User: The target is a co-chaperone DjlA N-terminal domain-containing protein from Myxococcota. How does this 71-residue minibinder sit on it?

Target: MSGYDTEALTEGQLGALIEIMFLAAFADGEFSAQEQDNFREVVSRLGDSRLTSDVLSGLMLRAAVQLEREGRSARLAAARTELQDLDARRIALALAADVAGADGIESREREQLKETARALEISDAELARLVGQA

Starting design: SKEKIIRKAVSIIFAFQKDELKNGKISYKELLEKFYSVIDEEVDDDDSEELEEMKKLVKKAFDEVIKKKKQ

A model of the two together, with the target as the first chain:
């Protein structure tokens, strides 16, 4: 229930999942200790052996450099291109929602999740069902 | 801002590496070298000015996080 099966995903797809989670962490402009712990916990629940601390650090710095150079819209589009399978895109959105929901989903976080859902070609109705699945 | 993005990313990475830094599994120097390696991979060799600028931003963010931890 709490885990997603990511082992069938390519390294590129796995990187796209981490990038989507990373982008969700920037929703409120602040990154509290609680949000950092939540991010770590969500990543650990994936249980994917490729996601060592060393690999994650690389993926997150890469995501930050690319976000700085290209902007959020371009990075979301790149993630969509990497995530061709709808089930993979659903996992990515669920993970973004989990990262965003550390202290409840505020209006700004909700709007950014809607932006992410649209970039991943997932309907607003499906997003609403996803965030209600606690 | 662009500098704010890098600063936040460095902070997140330190949070992930906190236990490894505390128990000595990785040093601060090794972590900074990894940051530089990622930048080398992401910034084209043809754009040496951007490469240097990005490394300066990462180094600055790195030093700021270390300074706060010592306080």

Advisor: The structures and binding changes here are all computed predictions, not measurements. Binder helix 1 lays Ile5, Ile12, Ile13 and Phe16 along a largely hydrophobic surface that includes target Phe31, Phe39, Met60, Leu61 and Ala64. Helices 2 and 3 add packing and salt bridges to target Asp54, Arg62 and Arg69.

User: Predict how the binder mutations p.Ile5Thr, p.Lys8Arg, p.Val38Ala and p.Glu41Arg together affect complex formation. Ile5 touches target Ala64, Leu67 and Glu68; Lys8, target Phe26; and Val38, target Leu61 and Arg62. Glu41 pairs with that arginine.

Advisor: It is predicted to be disfavoured, so the starting design remains the current lead. Thr5 hydrogen-bonds to target Glu68, and Arg8 to the target backbone, but positions 38 and 41 both lose target Arg62. Reduced packing and the reversed charge may outweigh the new bonds.

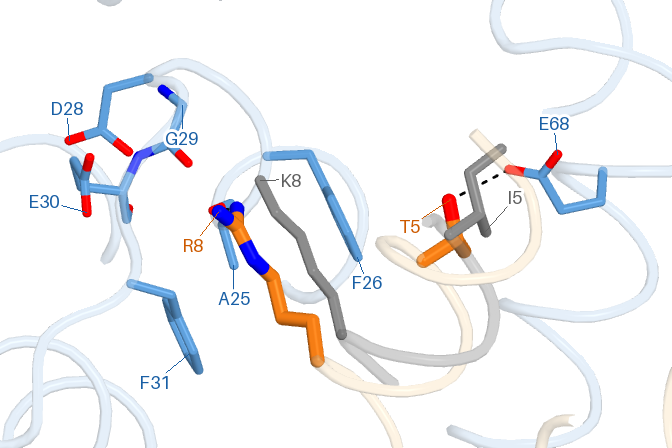
Binder p.Lys8Arg and p.Ile5Thr near target Phe26, Gly29 and Glu68, with old side chains gray, new ones orange and target residues blue. Only one of the repeated predictions is pictured each time, with dashes for its possible hydrogen bonds; the description keeps to bonds found in a majority of the models.

User: What are p.Ile5Met, p.Ala9His and p.Ile39Glu likely to do to binding? Ile5 sits as before, Ala9 rests on target Phe22, and Ile39 grazes target Val65.

Advisor: Likely diminish it greatly. No reliable binding arrangement is predicted, so there are no contacts to interpret. Histidine might crowd the interface, or glutamate disturb the binder's core.

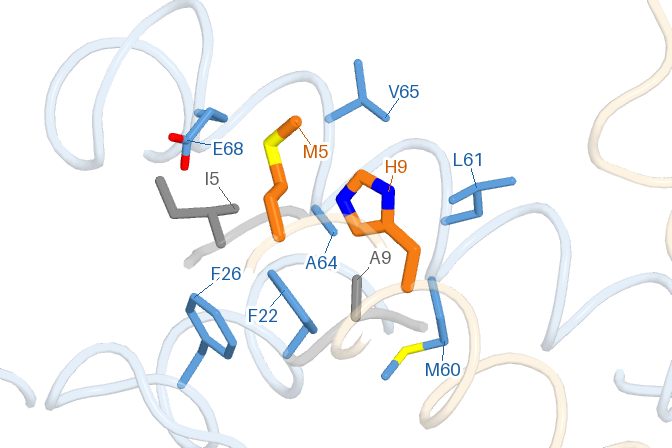
Binder p.Ala9His and p.Ile5Met near target Phe22, Phe26 and Ala64.

User: Quick check on p.Met54Phe, where methionine touches target Val65: gain, loss, or wash?

Advisor: A predicted wash, so it is not kept. The ring reaches target Val65, Glu68 and Arg69, but the broader contact apparently adds little.

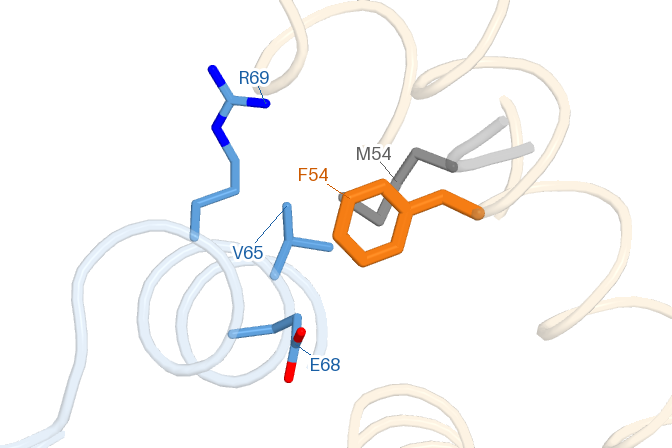
Binder p.Met54Phe beside target Val65, Glu68 and Arg69.

User: Predict the effect of p.Ile39Val, at the position grazing target Val65.

Advisor: Complex formation is predicted to be favoured, making this candidate the current lead. Valine also only grazes that residue, while binder Ala15 now meets target Arg40. The local contacts don't explain the gain.

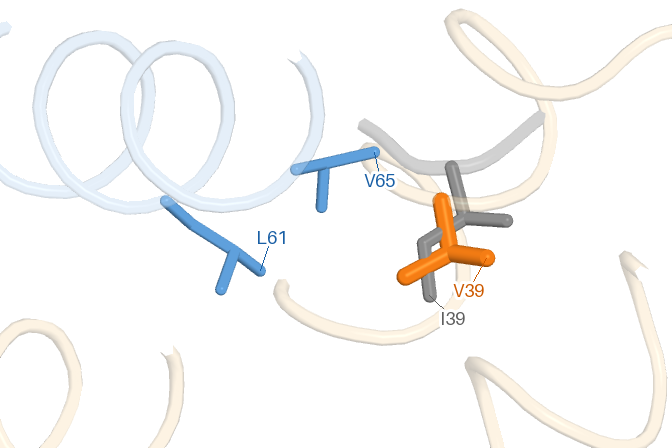
Binder p.Ile39Val near target Leu61 and Val65.

User: What are p.Ile12Phe, p.Ala15Glu and p.Phe16Ile likely to do? Ile12 touches target Phe31, Phe39 and Met60; Ala15, target Arg40; and Phe16, target Phe39, Arg40, Val43, Ser53 and Leu56.

Advisor: They are expected to enhance binding, and all carry forward. Phe12 keeps isoleucine's partners and adds target Gln36 and Arg40. Ile16 retreats to target Ser53 and Leu56, and Glu15 hardly reaches target Arg40. A ring may fit better at position 12 than at 16, though no mutation is tested alone.

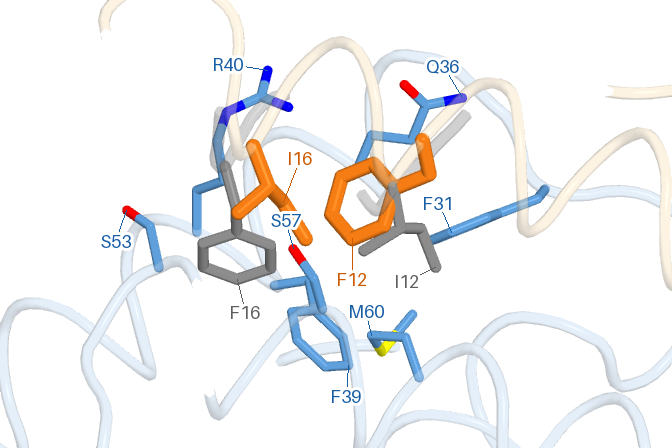
Binder p.Ile12Phe and p.Phe16Ile among target Phe31, Phe39, Arg40 and Ser53.

User: Gain, loss, or wash for p.Gln17Pro? Gln17 lies against target Ser53 and Ser57, hydrogen-bonding to the latter.

Advisor: A predicted loss. Proline only brushes those serines and gives up the hydrogen bond. It may also distort helix 1.

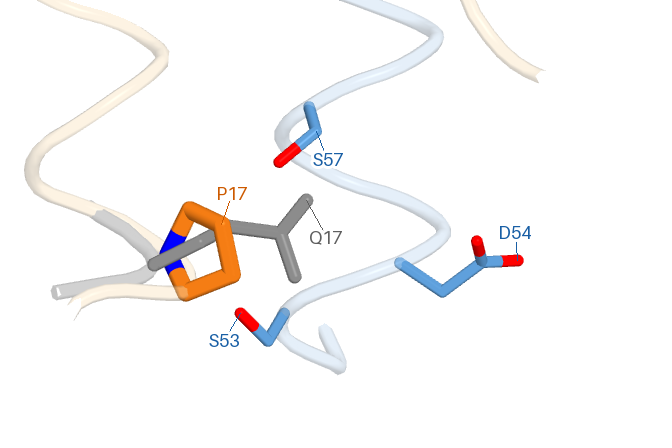
Binder p.Gln17Pro near target Ser53 and Ser57.

User: Predict the outcome of p.Lys8Gln. Lys8 now touches target Phe26 and forms a salt bridge with target Glu30.

Advisor: Binding is predicted to be favoured, and this becomes the current lead. Gln8 nestles against target Phe26, Glu30 and Phe31, and hydrogen-bonds to the backbone of target Gly29 and Phe31. An uncharged residue may suit this aromatic patch better.

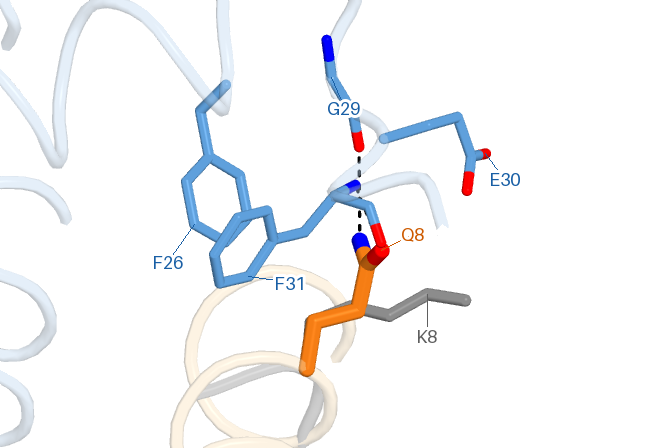
Binder p.Lys8Gln beside target Phe26, Gly29, Glu30 and Phe31.

User: What should p.Glu3Leu, p.Ile6Val, p.Glu42Val and p.Asp47Glu do? Glu3 and Asp47 make no lasting target contact, and Ile6 touches target Ala64 and Val65. Glu42 pairs with target Arg62 and hydrogen-bonds to target Gln66 and Arg69.

Advisor: Enhance binding, by the prediction, so all join the current lead. Val42 lies against target Arg62, Val65 and Gln66 and keeps the backbone bond to target Arg69, while binder Glu41 picks up the salt bridge. Val6 makes only glancing contact, and Leu3 and Glu47 nothing persistent. Nonpolar packing at 42 may help, but its share is not isolated.

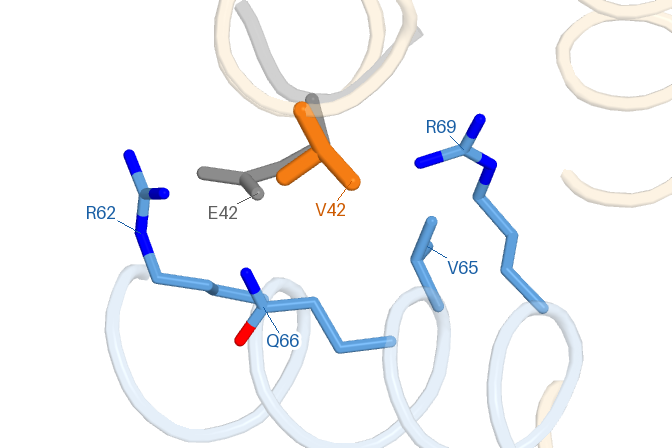
Binder p.Glu42Val among target Arg62, Val65, Gln66 and Arg69.

User: Gain, loss, or wash for p.Lys2Arg, p.Val10Asn, p.Phe12Tyr and p.Glu41Asp? Lys2 touches target Glu68, Val10 skims target Leu61, Phe12 fills the site around target Phe39, and Glu41 pairs with target Arg62.

Advisor: A large predicted loss. Arg2 loses target Glu68 and Tyr12 loses target Arg40, while Asp41 keeps the salt bridge and Asn10 stays marginal. Polar groups in hydrophobic surroundings at 10 or 12 could be responsible.

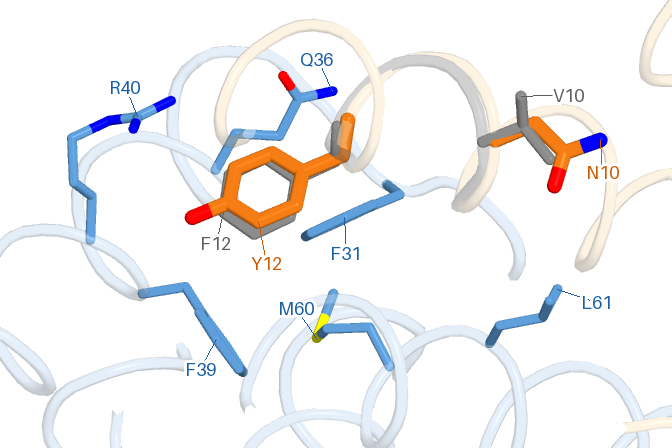
Binder p.Phe12Tyr and p.Val10Asn near target Phe39, Arg40 and Leu61.

User: Predict the effect of p.Lys4Tyr, where lysine forms a salt bridge with target Glu30.

Advisor: It is predicted to leave complex formation about the same, so Lys4 stays. Tyrosine touches and hydrogen-bonds to that glutamate, perhaps compensating for the lost charge pair.

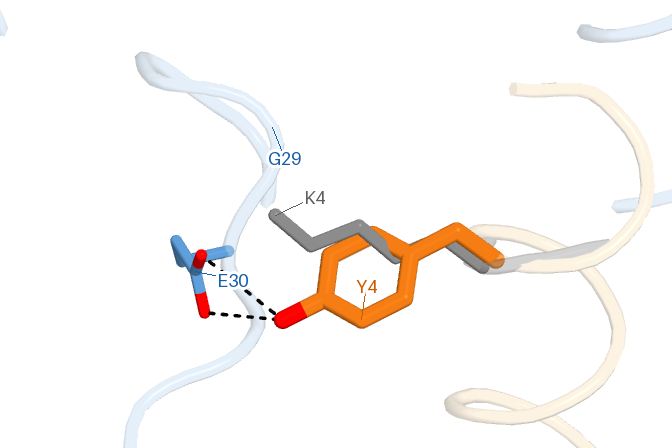
Binder p.Lys4Tyr beside target Gly29 and Glu30.

User: What's p.Val38Ala likely to do alone? Val38 still touches target Leu61 and Arg62.

Advisor: It is expected to diminish binding. Alanine reaches only the leucine, which suggests valine's extra bulk provides useful packing.

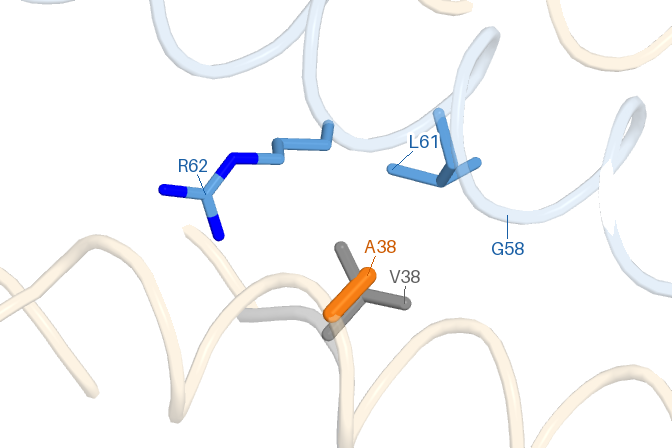
Binder p.Val38Ala near target Leu61 and Arg62.

User: Quick check on p.Ile13Met, where isoleucine meets target Ser57, Met60 and Leu61: gain, loss, or wash?

Advisor: A computed loss. Methionine has the same partners, so these don't explain it, although binder Met54 loses target Arg69. The stiffer, branched isoleucine may fit more snugly.

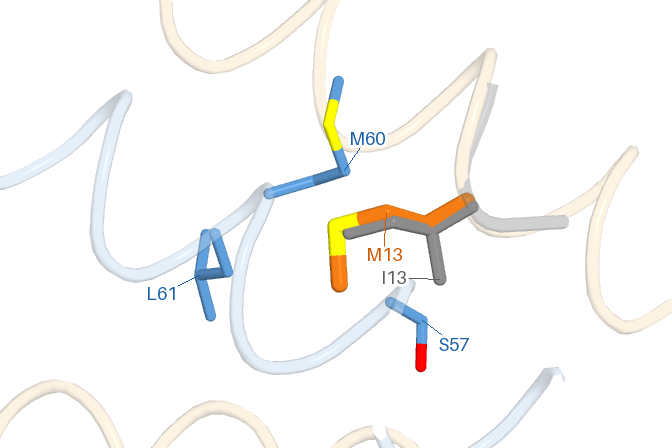
Binder p.Ile13Met against target Ser57, Met60 and Leu61.

User: Predict the outcome of p.Lys2His, p.Glu41Gln and p.Val43Tyr. The old residues contact target Glu68, Arg62 and Arg69, respectively.

Advisor: Binding is predicted to be essentially unaffected, and the current lead stands. His2 hydrogen-bonds to target Glu68, Gln41 loses the salt bridge, and Tyr43 still touches target Arg69. These changes may offset one another.

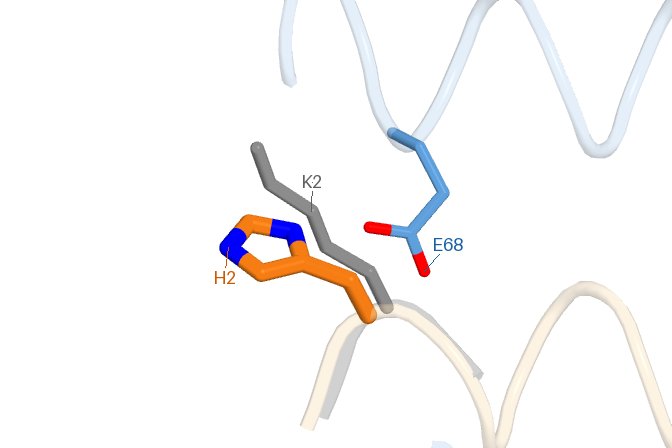
Binder p.Lys2His beside target Glu68.

User: What are p.Ile5Gln, p.Val6His and p.Glu50Phe likely to do? Ile5 touches target Phe26, Ala64, Leu67 and Glu68, Val6 skims target Ala64 and Glu68, and Glu50 pairs with target Arg69.

Advisor: Diminish binding, according to the prediction. Gln5 retains only target Phe26, His6 meets target Glu68, and Phe50 touches target Glu68 and Arg69 without a salt bridge. Lost hydrophobic packing at 5 is a plausible contributor, despite new salt bridges elsewhere.

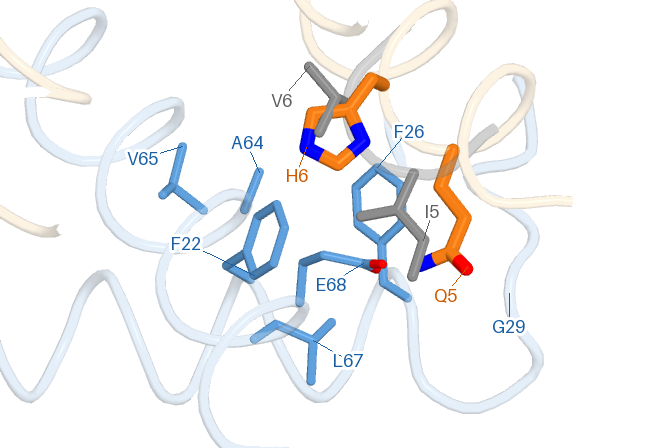
Binder p.Ile5Gln and p.Val6His near target Phe26, Ala64, Leu67 and Glu68.

User: Gain, loss, or wash for p.Gln8Pro? Gln8 touches target Phe26 and Phe31 and hydrogen-bonds to the target loop's backbone.

Advisor: A modelled wash, so Gln8 stays. Proline keeps only target Phe26, while binder Ala9 and Leu57 gain contacts with target Phe22 and Glu68, respectively. Glutamine's hydrogen bonds therefore seem replaceable.

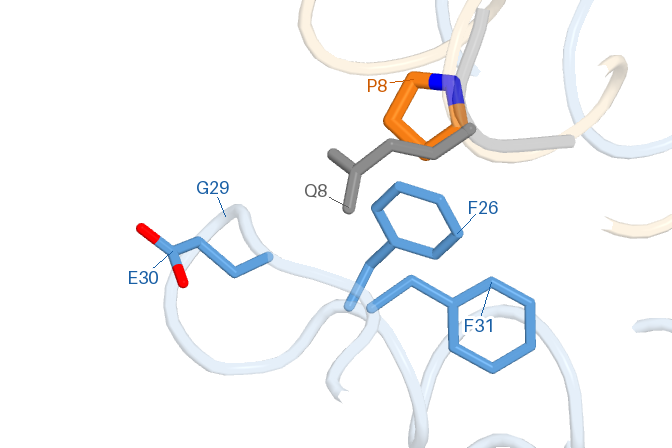
Binder p.Gln8Pro beside target Phe26, Gly29 and Phe31.

User: Predict the effect of p.Lys2Arg, p.Phe12Trp, p.Ile13Tyr and p.Glu41Gln. Lys2 touches target Glu68, Phe12 and Ile13 share target Met60, and Glu41 pairs with target Arg62.

Advisor: Complex formation is predicted to be strongly disfavoured. Trp12 trades target Phe39 and Arg40 for Leu56, Tyr13 loses target Met60, and binder Gln17 loses its packing against the target serines. Arg2 gains a salt bridge as Gln41 loses one. The larger rings may push helix 1 out of place.

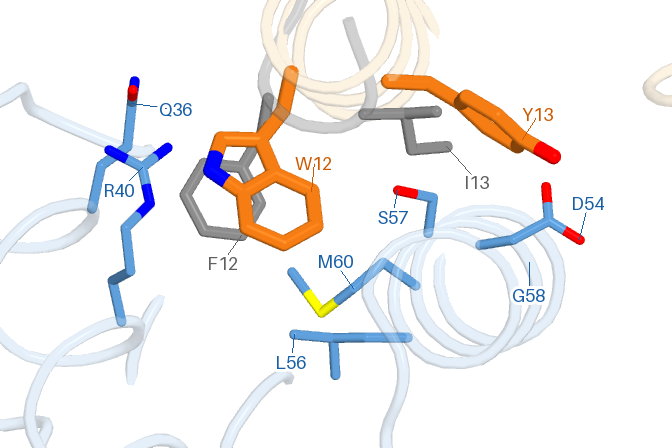
Binder p.Phe12Trp and p.Ile13Tyr among target Gln36, Leu56, Ser57 and Met60.

User: Which candidate comes out best overall?

Advisor: The one carrying p.Glu3Leu, p.Ile6Val, p.Lys8Gln, p.Ile12Phe, p.Ala15Glu, p.Phe16Ile, p.Ile39Val, p.Glu42Val and p.Asp47Glu. It is predicted to bind far better than the starting design, with a confidently modelled interface.

Final design: SKLKIVRQAVSFIFEIQKDELKNGKISYKELLEKFYSVVDEVVDDDESEELEEMKKLVKKAFDEVIKKKKQ

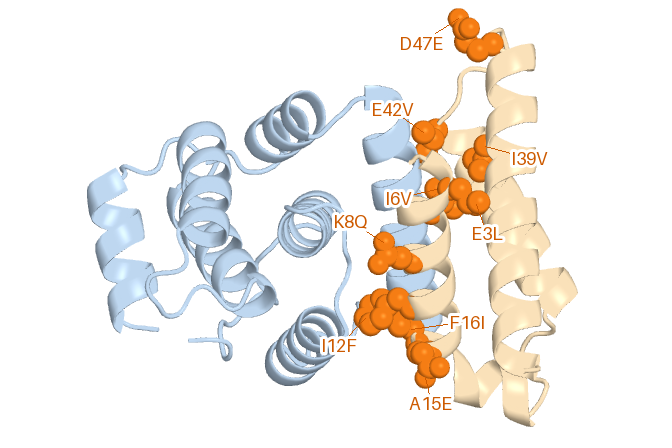
The final complex, with the target pale blue, the binder pale orange and side chains that differ from the start as orange spheres.

User: What does this target want from a binder?

Advisor: The predictions favour closely fitted hydrophobic side chains along binder helix 1: Ile5 by target Ala64 and Leu67, Phe12 among target Phe31, Phe39 and Met60, Ile13 on target Met60 and Leu61, and Ile16 on target Leu56. Alongside these, they favour an uncharged residue at 8 and glutamine at 17, bonded to target Ser57.

On helix 2, they favour valines at 38 and 42, covering the target from Leu61 to Gln66, and valine over isoleucine at 39. Binder Lys4, Lys34, Glu41 and Glu50 complement target Glu30, Asp54, Arg62 and Arg69, respectively, though the charge at 4 appears replaceable.

Single mutations argue against alanine at 38, methionine at 13 and proline at 17. Less certainly, because the mutations come in groups, the predictions also discourage polar residues at 5, tyrosine or tryptophan at 12, and a bulky ring at 13.